# A helical minibinder against a Panacea domain protein

The target was an antitoxin SocA-like Panacea domain-containing protein from Sulfolobaceae, and the sequence used may be just one domain of it. The binding site ran from a strand and loops near the N-terminus across to a neighbouring loop and helix, mixing aromatic, aliphatic and charged side chains.

Target sequence: MRELPDKTRYYTLDEAEGKEFEKVDLFISDVVLILFGLSPDKPIYSRIKYQKGLFLFYKELDKKGYTYEDPHFIPYSYGPYSFLLTQELDNLVWSNFIKVEGQYGKETEAFSLTEKGKREAQAIIEEKIRRKDLEDFKLFRRSIDQYTVKGILRYVYANYPQYKERSKIKDKFKEIKWGRGKG

Starting binder, 65 residues in two helices: MATERERIKNQIDELQDEMEELGQEIVEVESDDDSDDEELELLRARLARYRQTLYSEYRRYLRLR

The two are predicted to dock like this:
């Protein structure tokens, strides 16, 4: 394996011969657009619901046996967080697949598909989502829409307690009393 | 066919070069007393994404032999 300056290791092309690398069927952009497209006329409210809704949707994709580009969730201020998902939201807004309304960071901030985004999301669903899974995913999206921000945080902490604390964040915010006991 | 394999090989080489640059940037950010933890985590996430992309390109390249 080759080692990078930060100690990250990777296989060289010569070493890759005969190895089985996981095939990626769903890119991060696909997964984001699919979740929106499961209810194409309904916004997703709040950056917290965007992150936690997608975190839970990736768990649903795992249960159904889909392979996907790793969004790289880490423990962060409010549980599991992916910087790649935030970057992808910005990319989709810039590319006019998603529109944003309301004040940045507020619970009323709303993300919704544009007409271009609806067409693209529908095409991705038809190409990459199995017909037998579609009703379960629509029910999943409906349940996400029904959660408040507080409700989805409570659910995620109760079911995924490994994301409650992170050593760097914990040390940095010792005096803040980070939601301990809210799980 | 050879042209497609050449394109993928060039992408592999470019990805490896980008990963080297990211690895060096991570080291520089880690050594900076004024560095932001969010910047570091973003750089780490990008490097992980590039490694996953690299292995995807390996699969494409080896499939076309």
């Amino acid at each position: 394996m080759r080692e990078l300056p930060d100690k990250t290791r990777y296989y060289t092309l010569d070493e890759a011969e005969g190895k089985e690398f996981e095939k990626v069927d769903l890119f991060i952009s696909d997964v984001v657009l699919i979740l929106f497209g499961l209810s194409p006329d309904k916004p997703i409210y709040s950056r917290i619901k965007y992150q936690k809704g997608l975190f839970l949707f990736y768990k649903e994709l795992d249960k159904k046996g889909y392979t996907y580009e790793d969004p790289h969730f880490i423990p962060y201020s409010y549980g599991p967080y992916s910087f790649l998902l935030t970057q992808e939201l910005d990319n989709l807004v810039w590319s006019n697949f998603i529109k944003v309304e309301g004040q940045y960071g507020k619970e009323t901030e709303a993300f919704s598909l544009t007409e271009k985004g609806k067409r693209e999301a529908q095409a991705i669903i038809e190409e990459k989502i199995r017909r037998k899974d579609l009703e379960d995913f629509k029910l999943f999206r409906r349940s996400i829409d029904q959660y408040t921000v507080k409700g989805i945080l409570r659910y995620v902490y109760a079911n995924y307690p490994q994301y409650k604390e992170r050593s760097k964040i914990k040390d940095k915010f010792k005096e803040i009393k980070w939601g301990r006991g809210k799980g | 066919m050879a042209t497609e394999r050449e394109r993928i090989k060039n992408q592999i080489d470019e990805l490896q070069d980008e990963m080297e640059e990211l690895g060096q940037e991570i080291v520089e950010v880690e050594s900076d007393d004024d560095s932001d933890d969010e910047e570091l985590e973003l750089l780490r996430a990008r490097l992980a994404r590039y490694r996953q992309t690299l292995y995807s390109e390996y699969r494409r390249y080896l499939r076309l032999r």

All structures and rankings here express how a predictive model saw the interface, and none came from an experiment. Each round made replacements in the best design so far and was compared with it.

1. The first round combined p.Glu39Asp/p.Arg60Gln and ranked better. Neither position, both in the binder's second helix, held a lasting contact with the target before or after. Elsewhere, binder Glu38 lost its hydrogen bond to target Tyr76, and binder Ile12 and Gln52 left target Leu13 and Val24, respectively. The contacts did not explain the gain. Both replacements were carried forward.

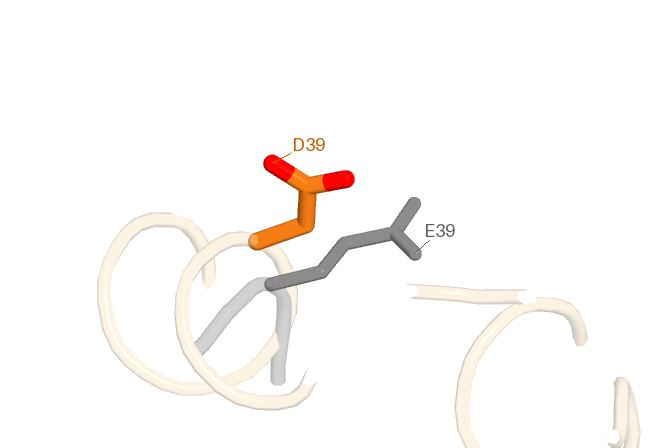
The p.Glu39Asp replacement, old side chain in gray and new in orange, with no target residue (blue in the close-ups) near enough to appear. Only one of the repeated predictions is pictured each time, with dashes for its possible hydrogen bonds; some don't hold up in repeat predictions, and the text doesn't count them.

2. With p.Glu30Gln/p.Glu41Ser, the design ranked far worse. Binder Glu30, in the first helix, had grazed target Arg180 and Lys182, whereas glutamine made no stable contact. Binder Glu41, in the second, had lain against target Ile74 and Phe83, and the shorter serine reached only Phe83. Binder Gln52 also lost its hydrogen bond to the target Asp70 backbone. Lost charge or lost reach could have been responsible.

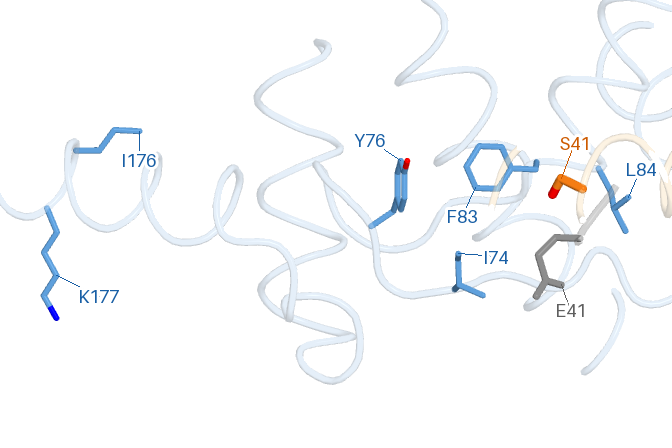
The p.Glu41Ser replacement among target Ile74, Tyr76, Phe83, Leu84, Ile176 and Lys177.

3. The single replacement p.Arg7His ranked better. Neither side chain engaged the target from this position early in the first helix, so any benefit was presumably indirect. His7 joined Asp39 and Gln60 in the best design so far.

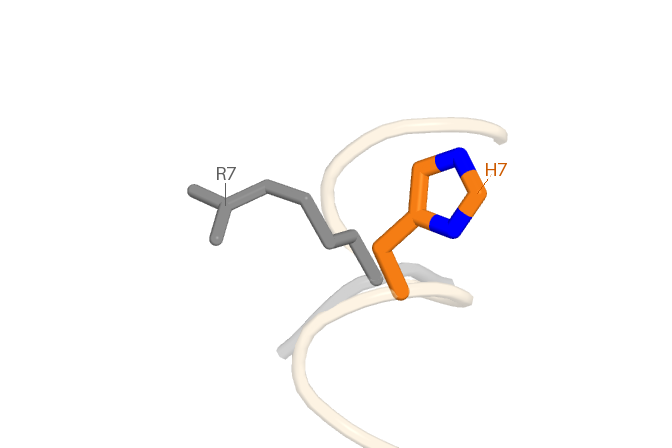
The p.Arg7His replacement, with no target residue close enough to be drawn.

4. A far worse ranking followed p.Arg46Phe/p.Tyr55Gly, and the binder could no longer be placed reliably. In its second helix, Arg46 had only brushed target Leu84 and Gln87. Tyr55 had nestled against target Tyr10, Tyr11 and Phe21 and hydrogen-bonded to the Tyr11 backbone. Glycine removes the whole ring and tends to destabilize helices, making it a likely contributor, though it was not tested alone.

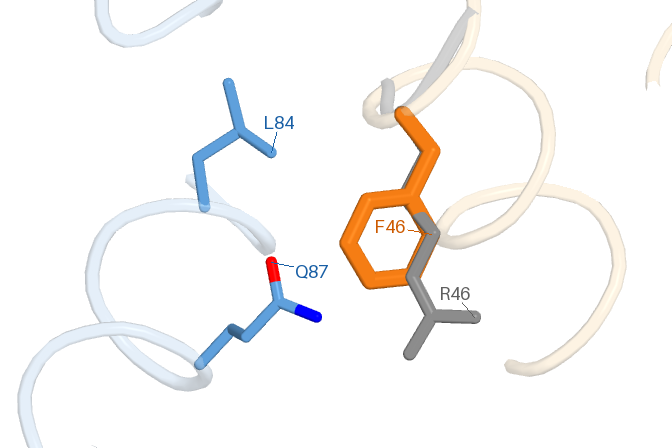
The p.Arg46Phe replacement beside target Leu84 and Gln87, with the variant laid onto the earlier pose.

5. The p.Ala45Leu variant ranked far worse. Like alanine, leucine rested on target Leu84, but nearby binder Glu38 and Leu42 came away from target Phe83, and binder Glu41 lost a salt bridge to target Arg166. The larger side chain probably propped this part of the second helix off the surface.

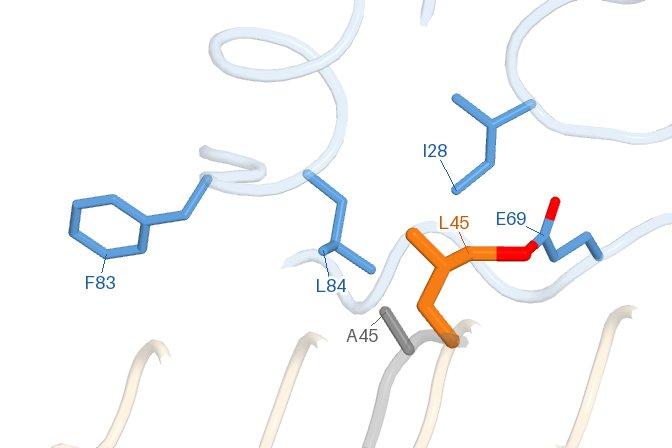
The p.Ala45Leu replacement with target Ile28, Glu69, Phe83 and Leu84.

6. Together, p.Glu14Asp/p.Leu42Gln ranked far worse. Position 14, in the first helix, lay outside the interface with either residue. Binder Leu42 had covered target Phe83, a natural pairing of an aliphatic side chain with an aromatic ring, and the polar glutamine did not hold that contact. The binder shifted, separating its Glu41 from target Phe83 and Arg166 and its Ala48 from target His72.

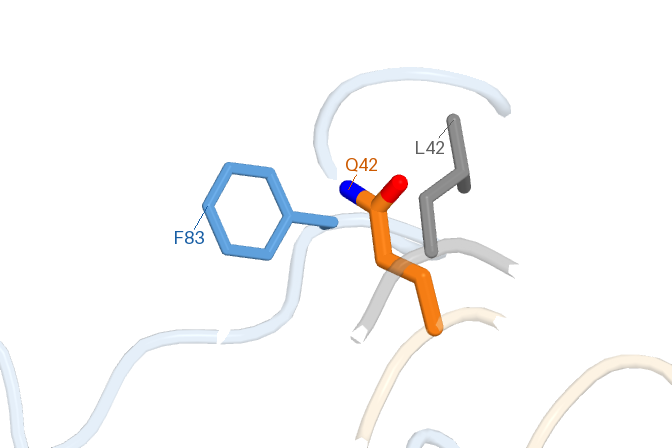
The p.Leu42Gln replacement near target Phe83.

7. The next round, p.Leu15Ile/p.Leu42Gln, also ranked far worse. Neither residue at binder position 15 had a persistent target contact. This time Gln42 stayed against target Phe83, while binder Ile12 gained contact with target Leu13 and binder Leu62 left target Glu17. The shared glutamine was the natural suspect, since an amide can touch a ring without matching leucine's hydrophobic burial.

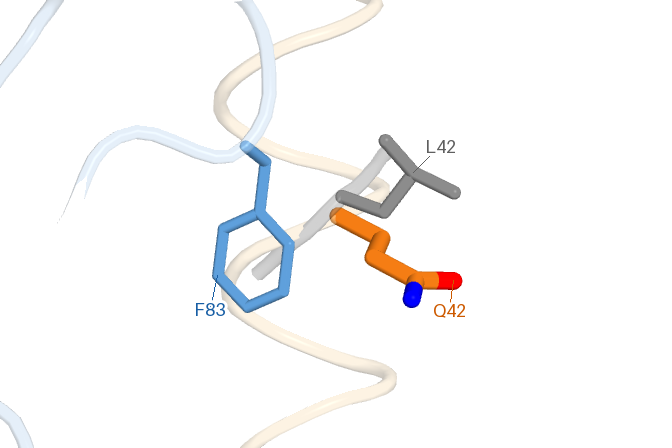
Target Phe83 beside the p.Leu42Gln replacement.

8. On its own, p.Arg46Ile ranked far worse. The arginine's light contact with target Leu84 and Gln87 gave way to a glancing one between isoleucine and target Ile176. The binder moved, taking its Glu38 and Glu41 off target Phe83. A long, charged side chain may have suited this edge of the site better than a branched hydrophobic one, although its sparse contacts hardly explained so large a drop.

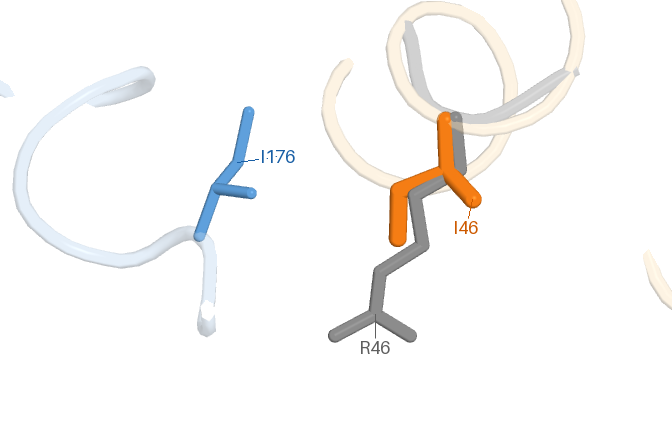
The p.Arg46Ile replacement near target Ile176, with the old binder laid onto the new pose.

9. Making p.Gln52Leu gave a design that ranked far worse. Binder Gln52, midway along the second helix, had lain against target Glu69 and Asp70 and hydrogen-bonded to the Asp70 backbone. Leucine has no amide to offer this acidic loop and found no lasting partner. Binder Ala48 and Arg49 also left target His72 and Leu84, suggesting that the polar contact had helped seat the helix.

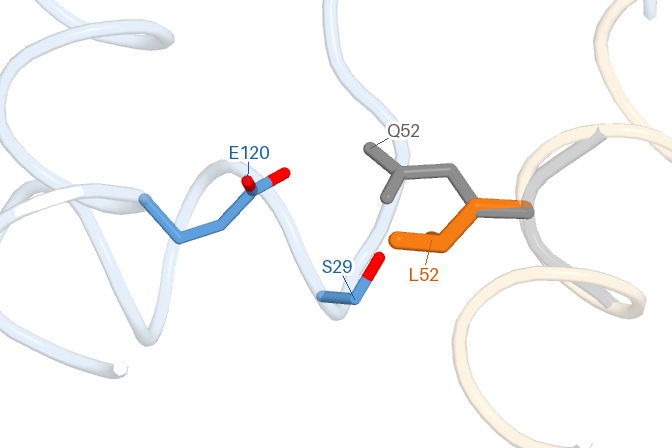
The p.Gln52Leu replacement with target Ser29 and Glu120, the old binder laid onto the new pose.

10. The pair p.Ala48Leu/p.Arg59Leu ranked far worse. Binder Ala48 had sat against target His72, whereas leucine merely skimmed target Thr8 as the binder shifted. Binder Arg59 had hydrogen-bonded to the target Phe21 backbone and lain along Phe21 and Lys23, and leucine kept none of this. Crowding at 48 and loss of a donor at 59 were both plausible causes.

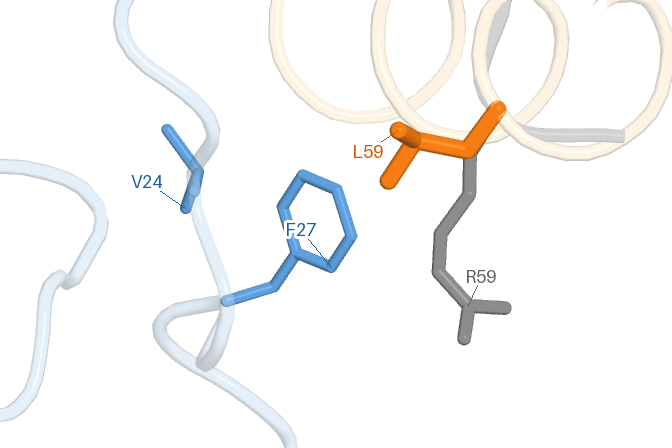
The p.Arg59Leu replacement with target Val24 and Phe27, the old binder laid onto the new pose.

11. The ranking was essentially unchanged by p.Gly23Ser. Binder Gly23, in the first helix, had scarcely met target Pro5 and Asp6. Serine fitted against both and against Leu4, and hydrogen-bonded to the backbone and side chain of Asp6. The added bonds may only have replaced ones made with water. The replacement was not kept.

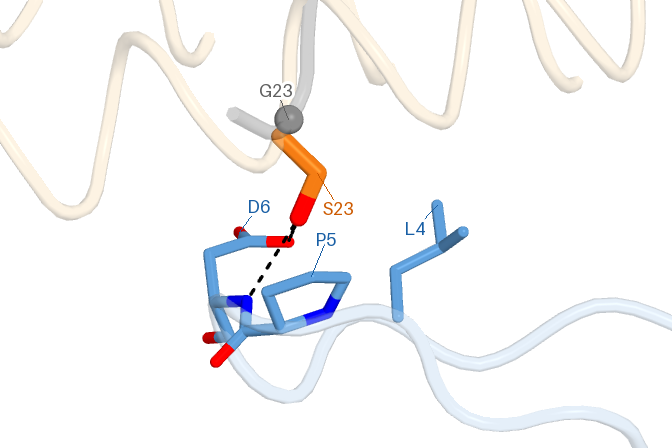
The p.Gly23Ser replacement against target Leu4, Pro5 and Asp6.

12. Combining p.Gly23Met/p.Tyr55Ala produced a variant that ranked far worse, with no dependable binding position. Methionine added bulk facing target Pro5 and Asp6, while alanine removed the ring that had met target Tyr10, Tyr11 and Phe21. Alanine favors helices, so lost side-chain contacts were a likelier problem at 55 than helix stability, but the methionine might also have interfered.

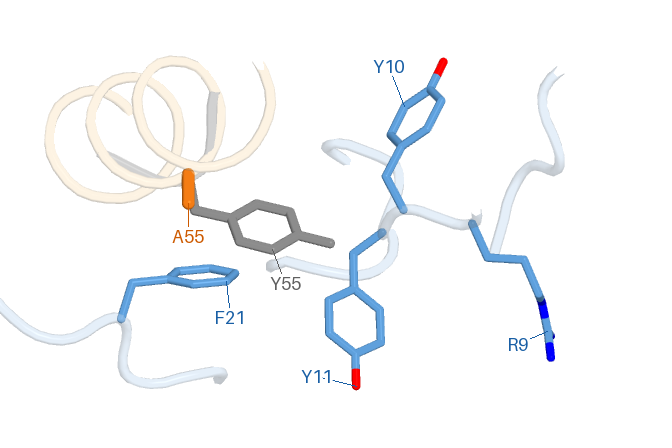
The p.Tyr55Ala replacement with target Arg9, Tyr10, Tyr11 and Phe21, the variant laid onto the earlier pose.

13. Tested alone, p.Leu42Gln ranked far worse. Glutamine still touched target Phe83, yet the salt bridges from binder Glu41 to target Arg166 and from binder Arg49 to target Glu69 disappeared. This replacement was thus sufficient for a large drop without its partners from rounds 6 and 7, supporting the inference that Phe83 needed a nonpolar neighbour.

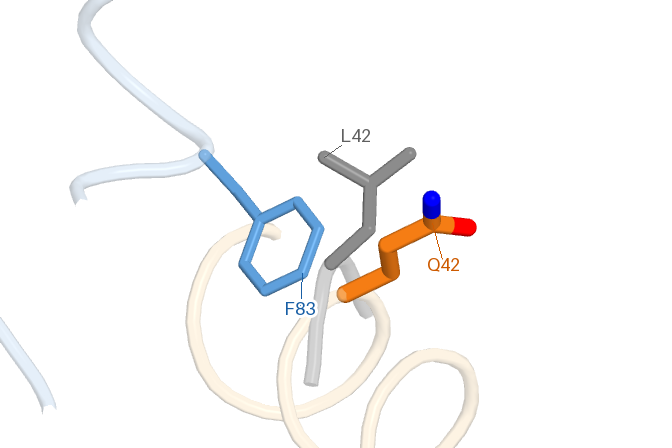
The p.Leu42Gln replacement facing target Phe83.

14. For p.Gln16Glu/p.Tyr55Phe the ranking was far worse, and the binder's placement became uncertain. Binder Gln16, in the first helix, had leaned on target Tyr10, and glutamate put a charge there. Phenylalanine kept the ring at 55 but lacked the hydroxyl that presumably bonded to the target Tyr11 backbone. Either small change, or both, could have unsettled this patch.

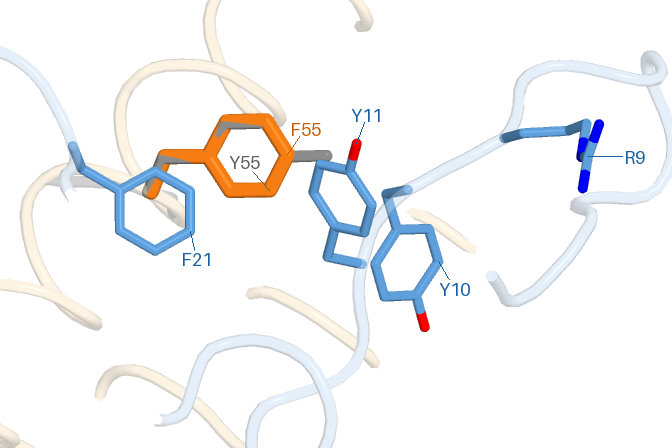
The p.Tyr55Phe replacement with target Arg9, Tyr10, Tyr11 and Phe21, the variant laid onto the earlier pose.

15. The design carrying p.Glu20Met/p.Arg51Val ranked far worse. Binder Glu20 had formed a salt bridge with target Arg2 and touched Leu4 and Pro5, of which methionine kept only Pro5. Binder Arg51 had hydrogen-bonded to the target Arg9 backbone and lain on Tyr10, whereas valine only grazed Thr8 and Tyr10. The binder shifted, and a new salt bridge from its Arg59 to target Glu69 apparently could not offset the lost polar links.

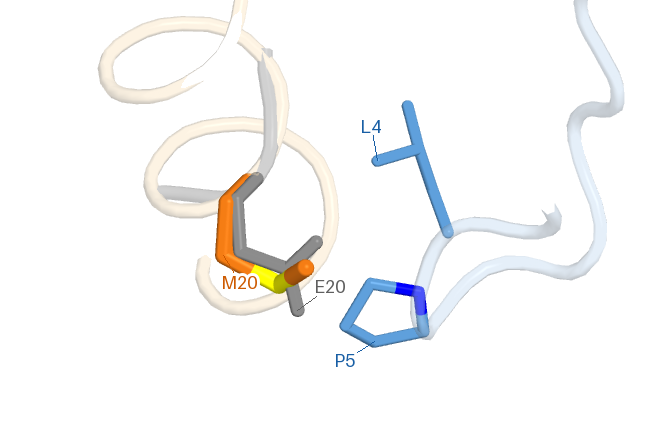
The p.Glu20Met replacement near target Leu4 and Pro5, with the old binder laid onto the new pose.

16. Introducing p.Gln16Glu/p.Leu42Phe left the design ranked far worse. Binder Glu16 stayed on target Tyr10, and binder Phe42 met both target Phe83 and Gln87. However, binder Glu20 lost its salt bridge to target Arg2, and binder Arg59 its bond to the target Phe21 backbone. The new charge at 16 or the extra bulk at 42 might have been at fault.

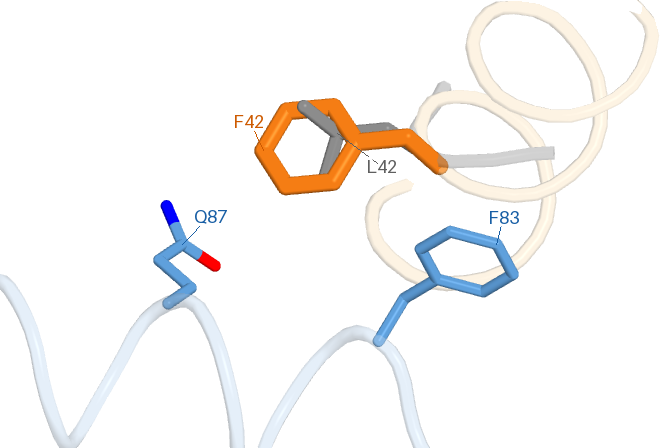
The p.Leu42Phe replacement with target Phe83 and Gln87.

17. The variant p.Arg46Asn/p.Arg59Val ranked worse. Binder Asn46 brushed target Leu84 and Gln87 as arginine had. Binder Val59 still touched target Phe21 but lost the backbone hydrogen bond and the contact with Lys23, which now had binder Arg63, of like charge, close by. The changes around 59 offered the readier explanation, though neither replacement was isolated.

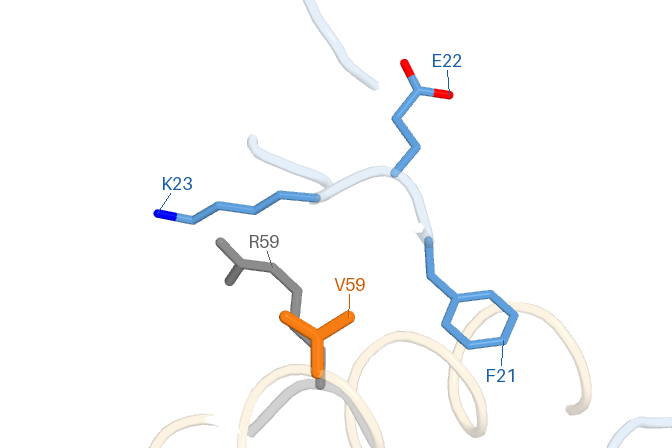
The p.Arg59Val replacement with target Phe21, Glu22 and Lys23.

The best design overall came from round 3 and carried p.Arg7His/p.Glu39Asp/p.Arg60Gln. It ranked far better than the start and had a confidently predicted interface, although none of these replacements made lasting contact with the target.

Final binder sequence: MATEREHIKNQIDELQDEMEELGQEIVEVESDDDSDDEDLELLRARLARYRQTLYSEYRQYLRLR

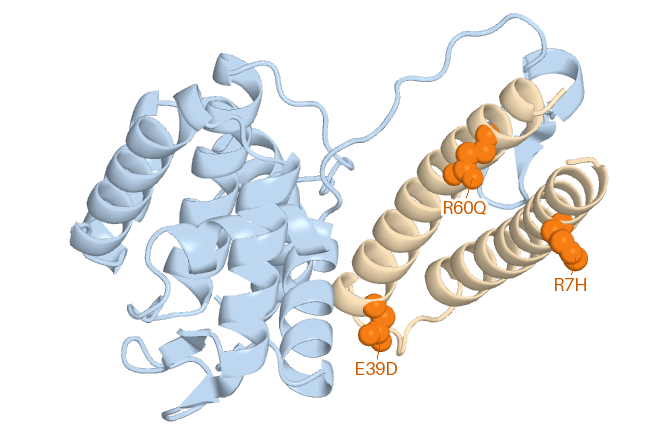
The final complex, with the target in pale blue, the binder in pale orange and the side chains differing from the start as orange spheres.

For this target, the predictions favored a second helix bridging two hydrophobic patches. At one, binder Tyr55 and Tyr58 supplied rings and hydrogen bonds to the stretch from target Tyr10 to Leu13 and lay against Phe21. At the other, binder Leu42 covered target Phe83 while the small Ala45 fitted against Leu84. Along the same helix, the preferred design kept Glu41 for target Arg166, Ala48 for His72, Arg49 for Glu69, and hydrogen-bonding side chains at 51, 52 and 59 for exposed target backbone. The first helix contributed neutral Gln16 beside target Tyr10 and acidic Glu20 opposite Arg2, and it tolerated serine at 23.

The clearest things to avoid, by these predictions, were glutamine at binder position 42, leucine at 45 or 52, and isoleucine at 46, each costly alone. Replacing Tyr55, charging position 16, or putting nonpolar residues at 20, 51 or 59 was also disfavored, though only tested in combinations. The predicted gains came from leaving the contact face intact and changing positions outside it.